A nanobody against an archaeal peroxiredoxin

A phenylalanine near the end of a helix was the landmark of this site, its ring lying among leucine, isoleucine and small polar side chains. The target was a peroxiredoxin from Candidatus Bathyarchaeota, possibly just one domain of it, and the binder was a nanobody. Every verdict on binding came from a predicted interface, so structures and outcomes alike were computed rather than measured.

The target sequence: MGKKAFIINTASYERVAYALSIAATSAILGEKVSVLFGYGGILRLKKGYVDKIGEETDERLRKVLSGWVEKGGLLKISEIMRLIRSFGGKVYACPTAMALHDLTRDDLIDNVDDVRGLVSFLIEEAKDAVIIYV

The starting nanobody, numbered sequentially rather than by an antibody scheme: QVQLVESGGGLVQPGGSLRLSCAASGFTFSESIMSWVRQAPGEGFEWVSSILPDGDVRDGDSAKGRFTTSRDDAKNTLYLQMSNLQPEDTGVYYCATVWYSGDIPVRMSWGQGTQVTVSS

The predicted pose of the binder on its target:
């Protein structure tokens, strides 16, 4: 049984959404999946921002992505995270990233399993895992 | 319009057996990956098994050696045969499926769950 650890440091909608789709599919197929949101990626855990498609996302893709999501042709990032967690995957917030963006736990969505530093994540969640950095 | 309805749960003694069923409608069952997921009281979800359209089964640690996952595409039904049940198997068992457009998940459906309780 495989193990994947995702480290997401970008807030770019399409890059985050695809990385999370890999995570979700891996979980559905029986792999142990952990996701750590660091640096800019923490914005995808921020209340009110999770599914926003704005300036963090490539200008050429904003309208296309918004259109597909609105029509139900693509899952929202929040929906993909719920899918990951429904299949036993874990979602973590990096405390350094929270500090860089002046975020407290109350600023984050409820669907975050824990606040987890990079050292702890590498020792526990990423041990013997395929690491995917985004 | 998609429906997933789990059944077959109940109260059993340790060492006992149960057969769970999931009746599916509203989609092309034979082309879908079907999964069992469970949730013990006060805990997160635990993946139990997945079965691919070709019949290939992926079993989680909790299922190995004790649970058998199968599908009947003619009846649009997913099964979980559980044996040698122990108290730690207590929880709500959910039938789930995820649809893909090419390589991207685009929809998820989840049943209401069926309660399995193992106690002496």
């Amino acid at each position: 049984m495989g193990k994947k650890a995702f480290i997401i440091n970008t807030a770019s909608y399409e890059r985050v959404a695809y990385a999370l789709s890999i995570a979700a599919t891996s979980a559905i197929l029986g792999e142990k999946v952990s996701v750590l949101f660091g640096y800019g990626g923490i914005l995808r855990l921020k209340k009110g921002y999770v599914d926003k498609i704005g300036e963090e996302t490539d200008e050429r893709l904003r309208k296309v992505l918004s259109g597909w999501v609105e029509k139900g042709g693509l899952l929202k990032i929040s929906e993909i995270m719920r899918l990951i967690r429904s299949f036993g995957g874990k979602v973590y917030a990096c405390p350094t990233a929270m500090a860089l963006h002046d975020l407290t736990r109350d600023d984050l969505i409820d669907n975050v399993d824990d606040v987890r530093g990079l050292v702890s994540f590498l020792i526990e969640e990423a041990k013997d895992a395929v690491i995917i950095y985004v | 319009q998609v429906q997933l309805v789990e059944s077959g749960g109940g109260l059993v003694q340790p060492g006992g057996s149960l057969r769970l069923s999931c009746a599916a409608s509203g989609f092309t069952f034979s082309e879908s990956i079907m999964s069992w997921v469970r949730q013990a009281p006060g805990e997160g979800f635990e993946w139990v098994s997945s079965i691919l359209p070709d019949g290939d089964v992926r079993d989680g640690d909790s299922a190995k050696g004790r649970f058998t996952t199968s599908r009947d595409d003619a009846k649009n039904t997913l099964y979980l045969q559980m044996s040698n049940l122990q108290p730690e198997d207590t929880g709500v068992y959910y039938c789930a499926t995820v649809w893909y457009s090419g390589d991207i998940p685009v929809r998820m459906s989840w049943g209401q769950g069926t309660q399995v309780t193992v106690s002496s």

That phenylalanine was the target's Phe87. In the starting model it met the binder's Ser35 in CDR1, framework residues Val37 and Trp47, and Val98 and Met108 in CDR3. The rest of CDR3 reached toward the target's Tyr18, Ser21 and Thr25. Each design made a pair of swaps in the parent, the best binder so far, and the swaps were carried forward only if it beat that parent.

We began in the binder's CDR2 with p.Leu52Gly/p.Arg58Phe. Both old side chains only grazed the target's Leu29. In this binder, the swaps were predicted to reduce binding sharply. No reliable pose emerged, and such light contacts did not explain so large a loss.

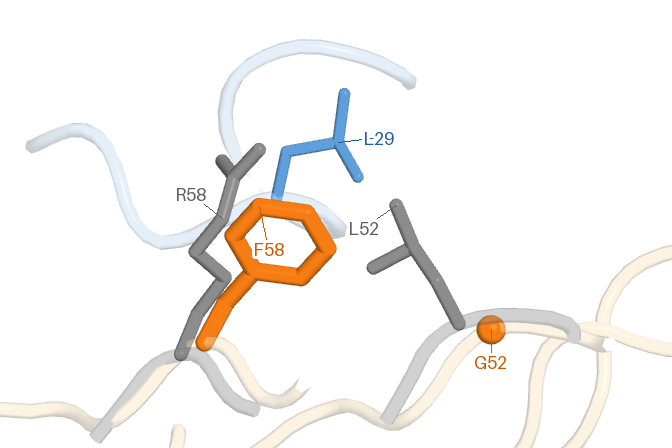
The binder's p.Leu52Gly/p.Arg58Phe swaps beside target Leu29, with old side chains gray, new ones orange and target residues blue. These views use one predicted model apiece and draw its polar contacts as dashes; a bond that most other predictions lack is treated as absent in the text.

Next came p.Ser50Tyr/p.Pro105Trp. Ser50, in CDR2, hydrogen-bonded to the backbone of the target's Ile28, while Pro105, in CDR3, rested against target Ser21 and Leu83. Following these swaps, the binder was predicted to bind far more weakly. The model could not place it with confidence. Either large ring may have crowded a spot that had held a compact residue.

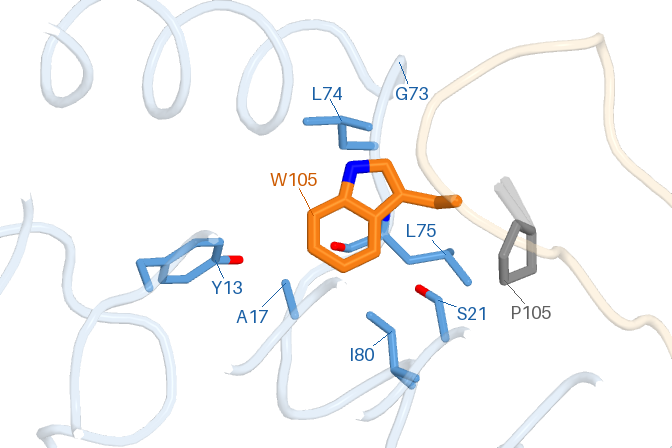
The p.Pro105Trp swap, overlaid on the parent's pose, near target Ser21, Leu74 and Leu75.

The design p.Leu52Arg/p.Pro105Val revisited the binder's light touch on target Leu29 and its proline against Ser21 and Leu83. Edited this way, the binder was expected to bind much less strongly, and its position was uncertain. Valine is small and nonpolar but lacks the ring that restrains proline's backbone, so loop shape may have mattered. The new charge at 52 was another suspect.

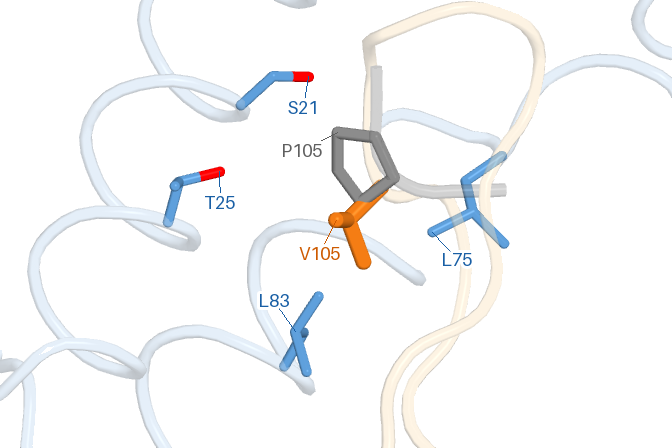
The p.Pro105Val swap, overlaid on the parent's pose, with target Ser21, Thr25, Leu75 and Leu83.

In p.Ile33His/p.Tyr100Asn, the CDR1 isoleucine had brushed the target's Ile28 and Leu29, and the CDR3 tyrosine had both leaned on and hydrogen-bonded to target Thr25. The pair greatly reduced predicted binding, leaving no trustworthy pose. Asparagine can form hydrogen bonds, but perhaps lacked tyrosine's reach and flat surface. Histidine also brought polarity to a greasy patch.

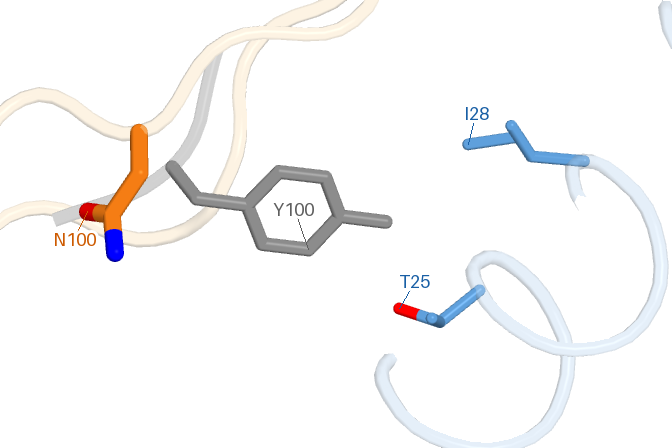
The p.Tyr100Asn swap, overlaid on the parent's pose, beside target Thr25 and Ile28.

Both swaps of p.Gly102Phe/p.Val106Ile lay in CDR3. Gly102 had no lasting contact, and Val106 skimmed the target's loop at Gly73 and Leu75. Afterward, the binder was predicted to bind about as strongly as before, so the parent stayed. Phe102 found no partner and Ile106 skimmed the same residues, suggesting that the added bulk went unused. The binder's Asp103 lost its hydrogen bond to target Tyr18 at no evident net cost.

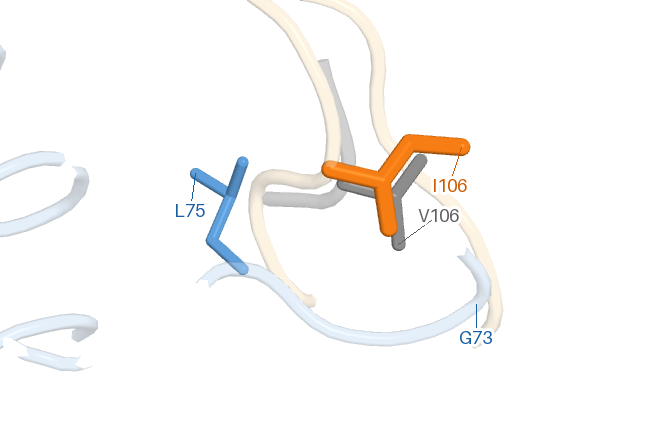
The p.Val106Ile swap beside target Gly73 and Leu75.

Then came p.Thr28Asp/p.Met108Gly. The binder's Thr28, in CDR1, made no regular contact, whereas Met108 lay against the target's Leu83 and Phe87. With these swaps, the binder was expected to bind more strongly, and this design became the parent. Asp28 stayed clear of the target and Gly108 hardly reached Leu83, but the binder's Trp110 now packed against Leu83, and Pro105 against Leu75. Removing the methionine may have let its neighbours settle closer, though the aspartate could also have contributed.

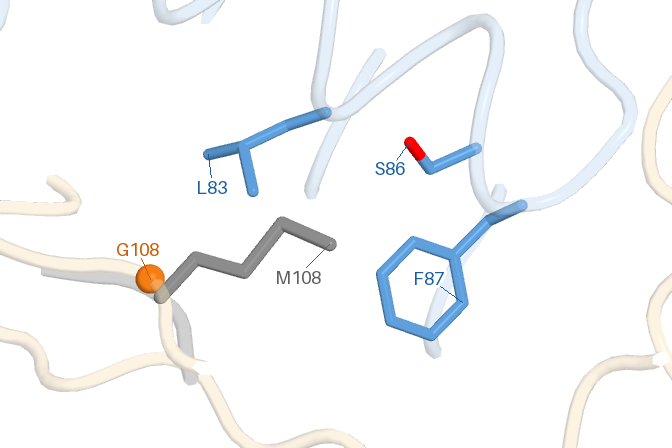
The p.Met108Gly swap with target Leu83, Ser86 and Phe87.

On that parent, p.Ser35Tyr/p.Tyr100Phe changed the serine touching target Phe87 and the tyrosine bonded to target Thr25. In this binder, the swaps cut predicted binding severely. No dependable pose was found. Phenylalanine lacked the hydroxyl for the Thr25 bond, while a tyrosine at 35 may have overfilled the space around Phe87.

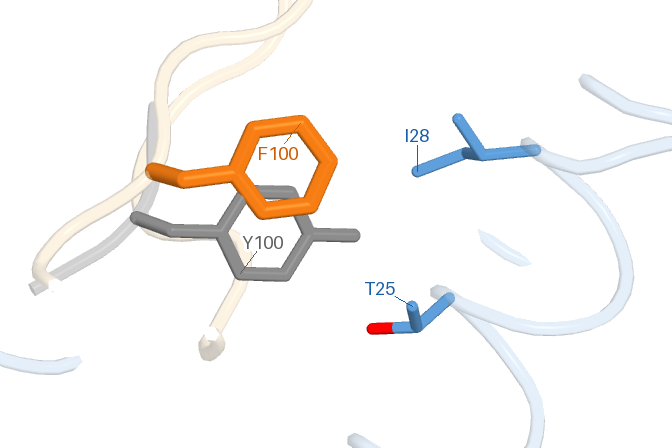
The p.Tyr100Phe swap beside target Thr25 and Ile28.

The design p.Tyr100Phe/p.Val106Pro removed that same hydroxyl, along with the valine at the edge of target Gly73 and Leu75. Following this change, modelled binding was far weaker, again without a settled pose. The repeat strengthened the case for the hydroxyl, although proline could have distorted CDR3 by itself.

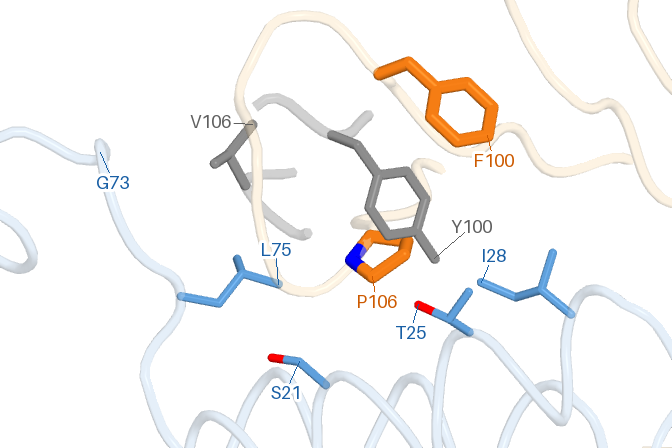
The p.Tyr100Phe/p.Val106Pro swaps, overlaid on the parent's pose, near target Thr25, Ile28, Gly73 and Leu75.

With p.Leu52Glu/p.Tyr100Leu, the residues replaced were again the binder's marginal contact with Leu29 and its partner for Thr25. So edited, it was expected to bind much less strongly, and could not be placed reliably. Leucine offered neither ring nor hydroxyl. Asparagine, phenylalanine and leucine at 100 together suggested that both features were needed, but none was tested alone, and every change at 52 had also accompanied a large loss.

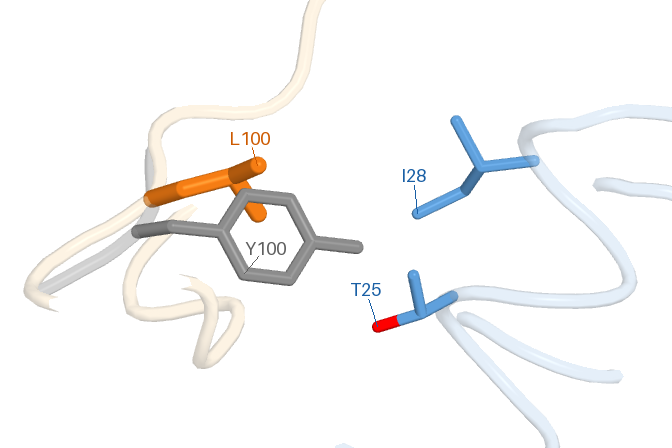
The p.Tyr100Leu swap beside target Thr25 and Ile28.

The design p.Ile33Pro/p.Val98Arg changed a glancing contact with target Ile28 and Leu29, and a valine nestled among target Ile28, Leu83 and Phe87. These swaps were predicted to reduce binding drastically, and the pose was unresolved. A long, charged arginine probably suited that hydrophobic cluster poorly, and proline may have disturbed the backbone at the end of CDR1.

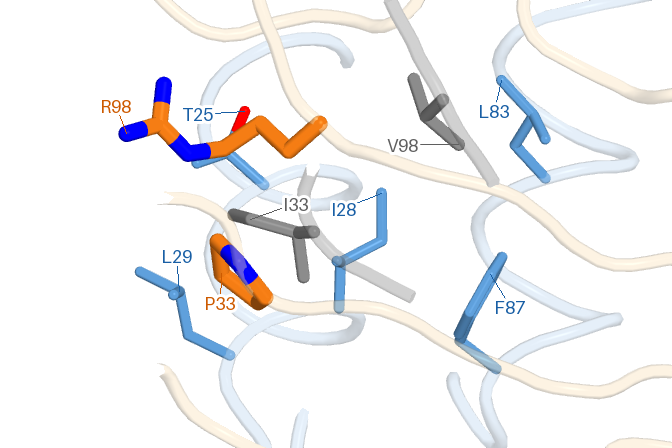
The p.Ile33Pro/p.Val98Arg swaps with target Ile28, Leu29, Leu83 and Phe87.

Next was p.Arg58Ser/p.Val106Leu. In the current parent, Arg58 hydrogen-bonded to the backbone of target Leu29, and Val106 still skirted Gly73 and Leu75. Following the swaps, the binder was predicted to bind far more weakly. Ser58 only brushed Leu29, presumably too short to keep the bond. Leu106 pressed against Gly73, but the binder's Pro105 lost Leu75, so a shift in the loop may have shared the blame.

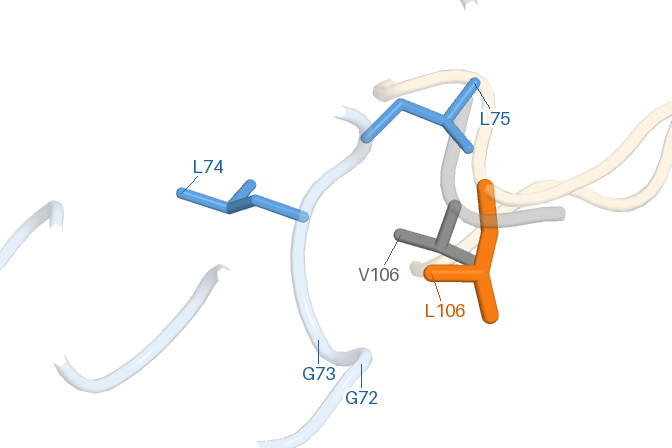
The p.Val106Leu swap beside the target loop from Gly72 to Leu75.

In CDR3, p.Val98Phe/p.Asp103Tyr replaced the valine against target Ile28, Leu83 and Phe87 and the aspartate bonded to target Tyr18. Carrying these, the binder was expected to bind much less strongly. Phe98 kept the same neighbours, Tyr103 made no stable contact, and the binder's Trp110 came off Leu83. Since the Tyr18 bond had vanished earlier without evident harm, crowding at 98 seemed the likelier cause.

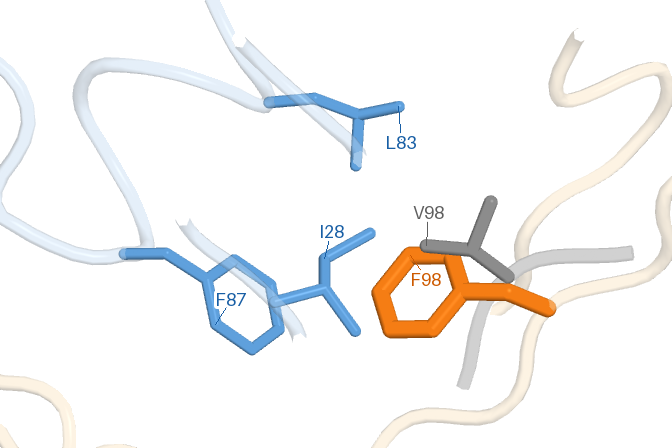
The p.Val98Phe swap among target Ile28, Leu83 and Phe87.

The design p.Glu31Lys/p.Ser101Arg changed a CDR1 residue and a CDR3 residue, neither in steady touch with the target. In this binder, the swaps boosted predicted binding, and both passed into the new parent. Lys31 remained out of contact, while Arg101 hydrogen-bonded to the backbone of target Gly73. Arginine's long donor side chain suits an exposed loop backbone, and may have offset the loss of packing by the binder's Ile104 on Leu74 and Pro105 on Leu75. A contribution from the charge reversal at 31 remained possible.

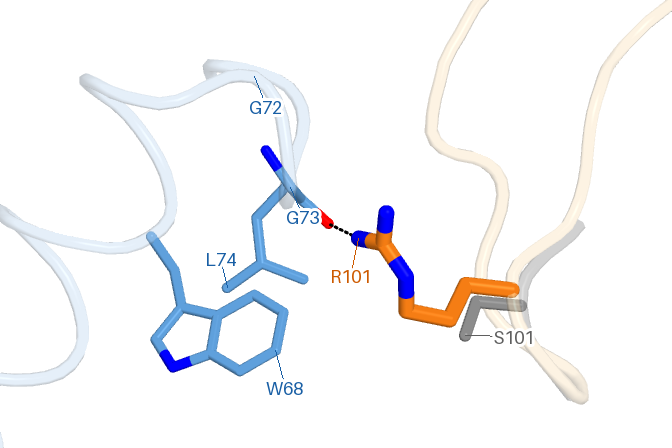
The p.Ser101Arg swap near target Trp68, Gly72, Gly73 and Leu74.

Then p.Val98Ile/p.Arg101Gln altered both the valine in the hydrophobic cluster and the arginine bonded to target Gly73. Following these swaps, predicted binding was weaker. Ile98 kept valine's contacts and added target Ala24, and the binder's Ile33 now packed against target Ile28, but Gln101 held on to nothing. The extra packing apparently did not repay the lost bond, though isoleucine may itself have been a tight fit.

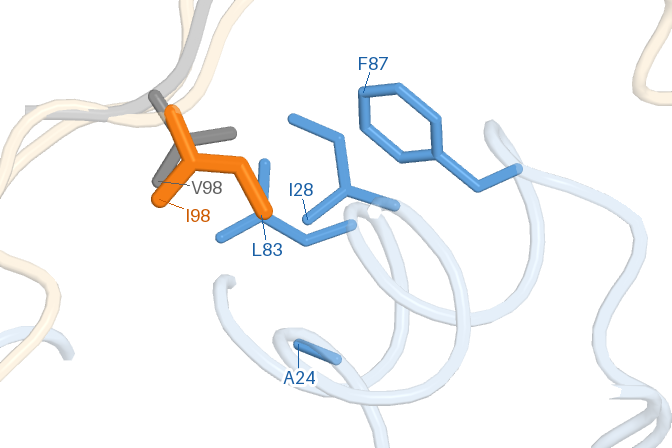
The p.Val98Ile swap among target Ala24, Ile28, Leu83 and Phe87.

The design p.Ile33Gly/p.Arg101Pro removed the side chain skimming target Ile28 and Leu29, together with the arginine reaching Gly73. Edited so, the binder was expected to bind far less strongly, with no convincing pose. Proline could not donate the hydrogen bond, and either swap might have reshaped its loop.

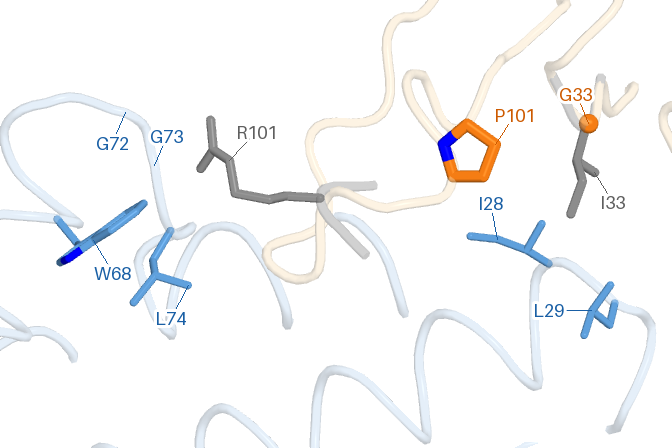
The p.Ile33Gly/p.Arg101Pro swaps, overlaid on the parent's pose, near target Ile28, Leu29, Trp68 and Gly73.

Within CDR3, p.Trp99Leu/p.Arg107Lys replaced a tryptophan with no consistent contact and an arginine that just reached target Leu75. These swaps improved predicted binding, and the design took over as parent. Leu99 still had no partner and Lys107 still grazed Leu75, so the contacts left the gain unexplained.

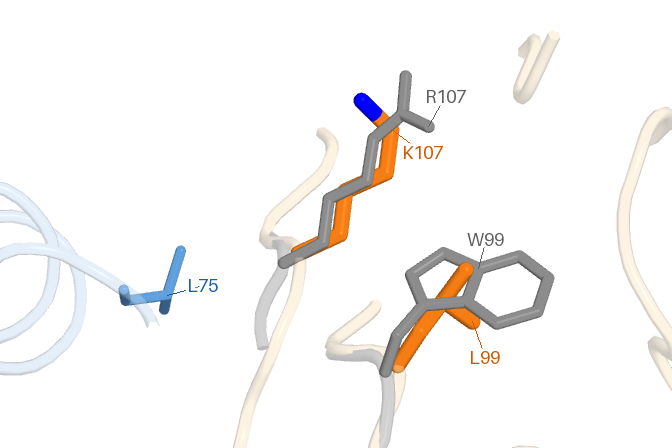
The p.Trp99Leu/p.Arg107Lys swaps with target Leu75.

In p.Ser35Pro/p.Pro105Gln, the binder's serine had touched target Phe87, and its proline had rested on Ser21. Following the swaps, the binder was predicted to bind far more weakly. Pro35 added target Ile28, the binder's Ile33 packed against Leu29, and Gln105 hydrogen-bonded to Thr25 and the Ser21 backbone. However, Arg101 lost its Gly73 bond and Arg58 lost its packing against target Met1. As with tryptophan and valine at 105, removing the proline may have changed the loop, though Pro35 could also have been responsible.

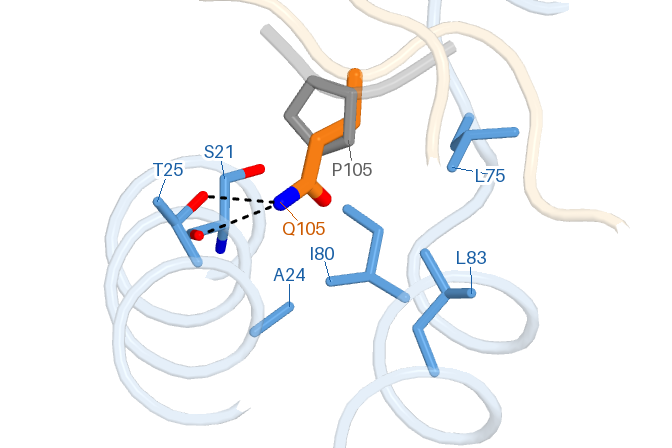
The p.Pro105Gln swap near target Ser21, Thr25, Leu75 and Leu83.

The best design overall therefore carried p.Thr28Asp/p.Glu31Lys/p.Trp99Leu/p.Ser101Arg/p.Arg107Lys/p.Met108Gly. It was predicted to bind far more strongly than the start, with a confidently modelled interface.

Its sequence: QVQLVESGGGLVQPGGSLRLSCAASGFDFSKSIMSWVRQAPGEGFEWVSSILPDGDVRDGDSAKGRFTTSRDDAKNTLYLQMSNLQPEDTGVYYCATVLYRGDIPVKGSWGQGTQVTVSS

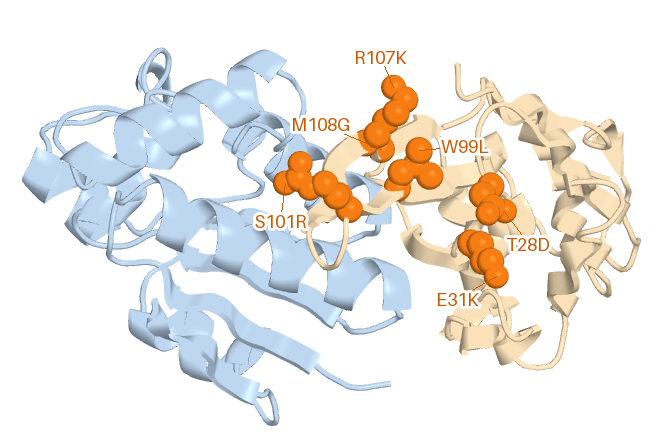
The final complex, with the target pale blue, the binder pale orange and side chains that differ from the start as orange spheres.

So what did this target want? The predictions favored a close, largely hydrophobic fit around its Phe87, Leu83 and Ile28. The binder supplied Ser35, Val37, Trp47, Ala96 and Val98 against Phe87, Ile33 against Ile28, and framework Phe45 and Trp110 against Ser86. Compact side chains were favored at 35 and 98, and glycine at 108 appeared to leave Trp110 room to reach Leu83.

Around that core, the predictions favored hydrogen-bonding side chains of suitable length: a tyrosine at 100 for target Thr25, a serine at 50 for the Ile28 backbone, and arginines at 58 and 101 for the backbones of Leu29 and Gly73, the latter also lying against Trp68. Proline at 105 sat on Ser21, while Asp103 and Ile104 met Tyr18, although the aspartate's bond seemed less essential.

With the caution that swaps always came in pairs, the predictions argued against large rings at 35, 50 and 98, a charge at 98, shortening either arginine, and replacing Ile33, Leu52, Tyr100 or Pro105. They also argued against gaining new contacts at the expense of the backbone hydrogen bonds at the rim of the site.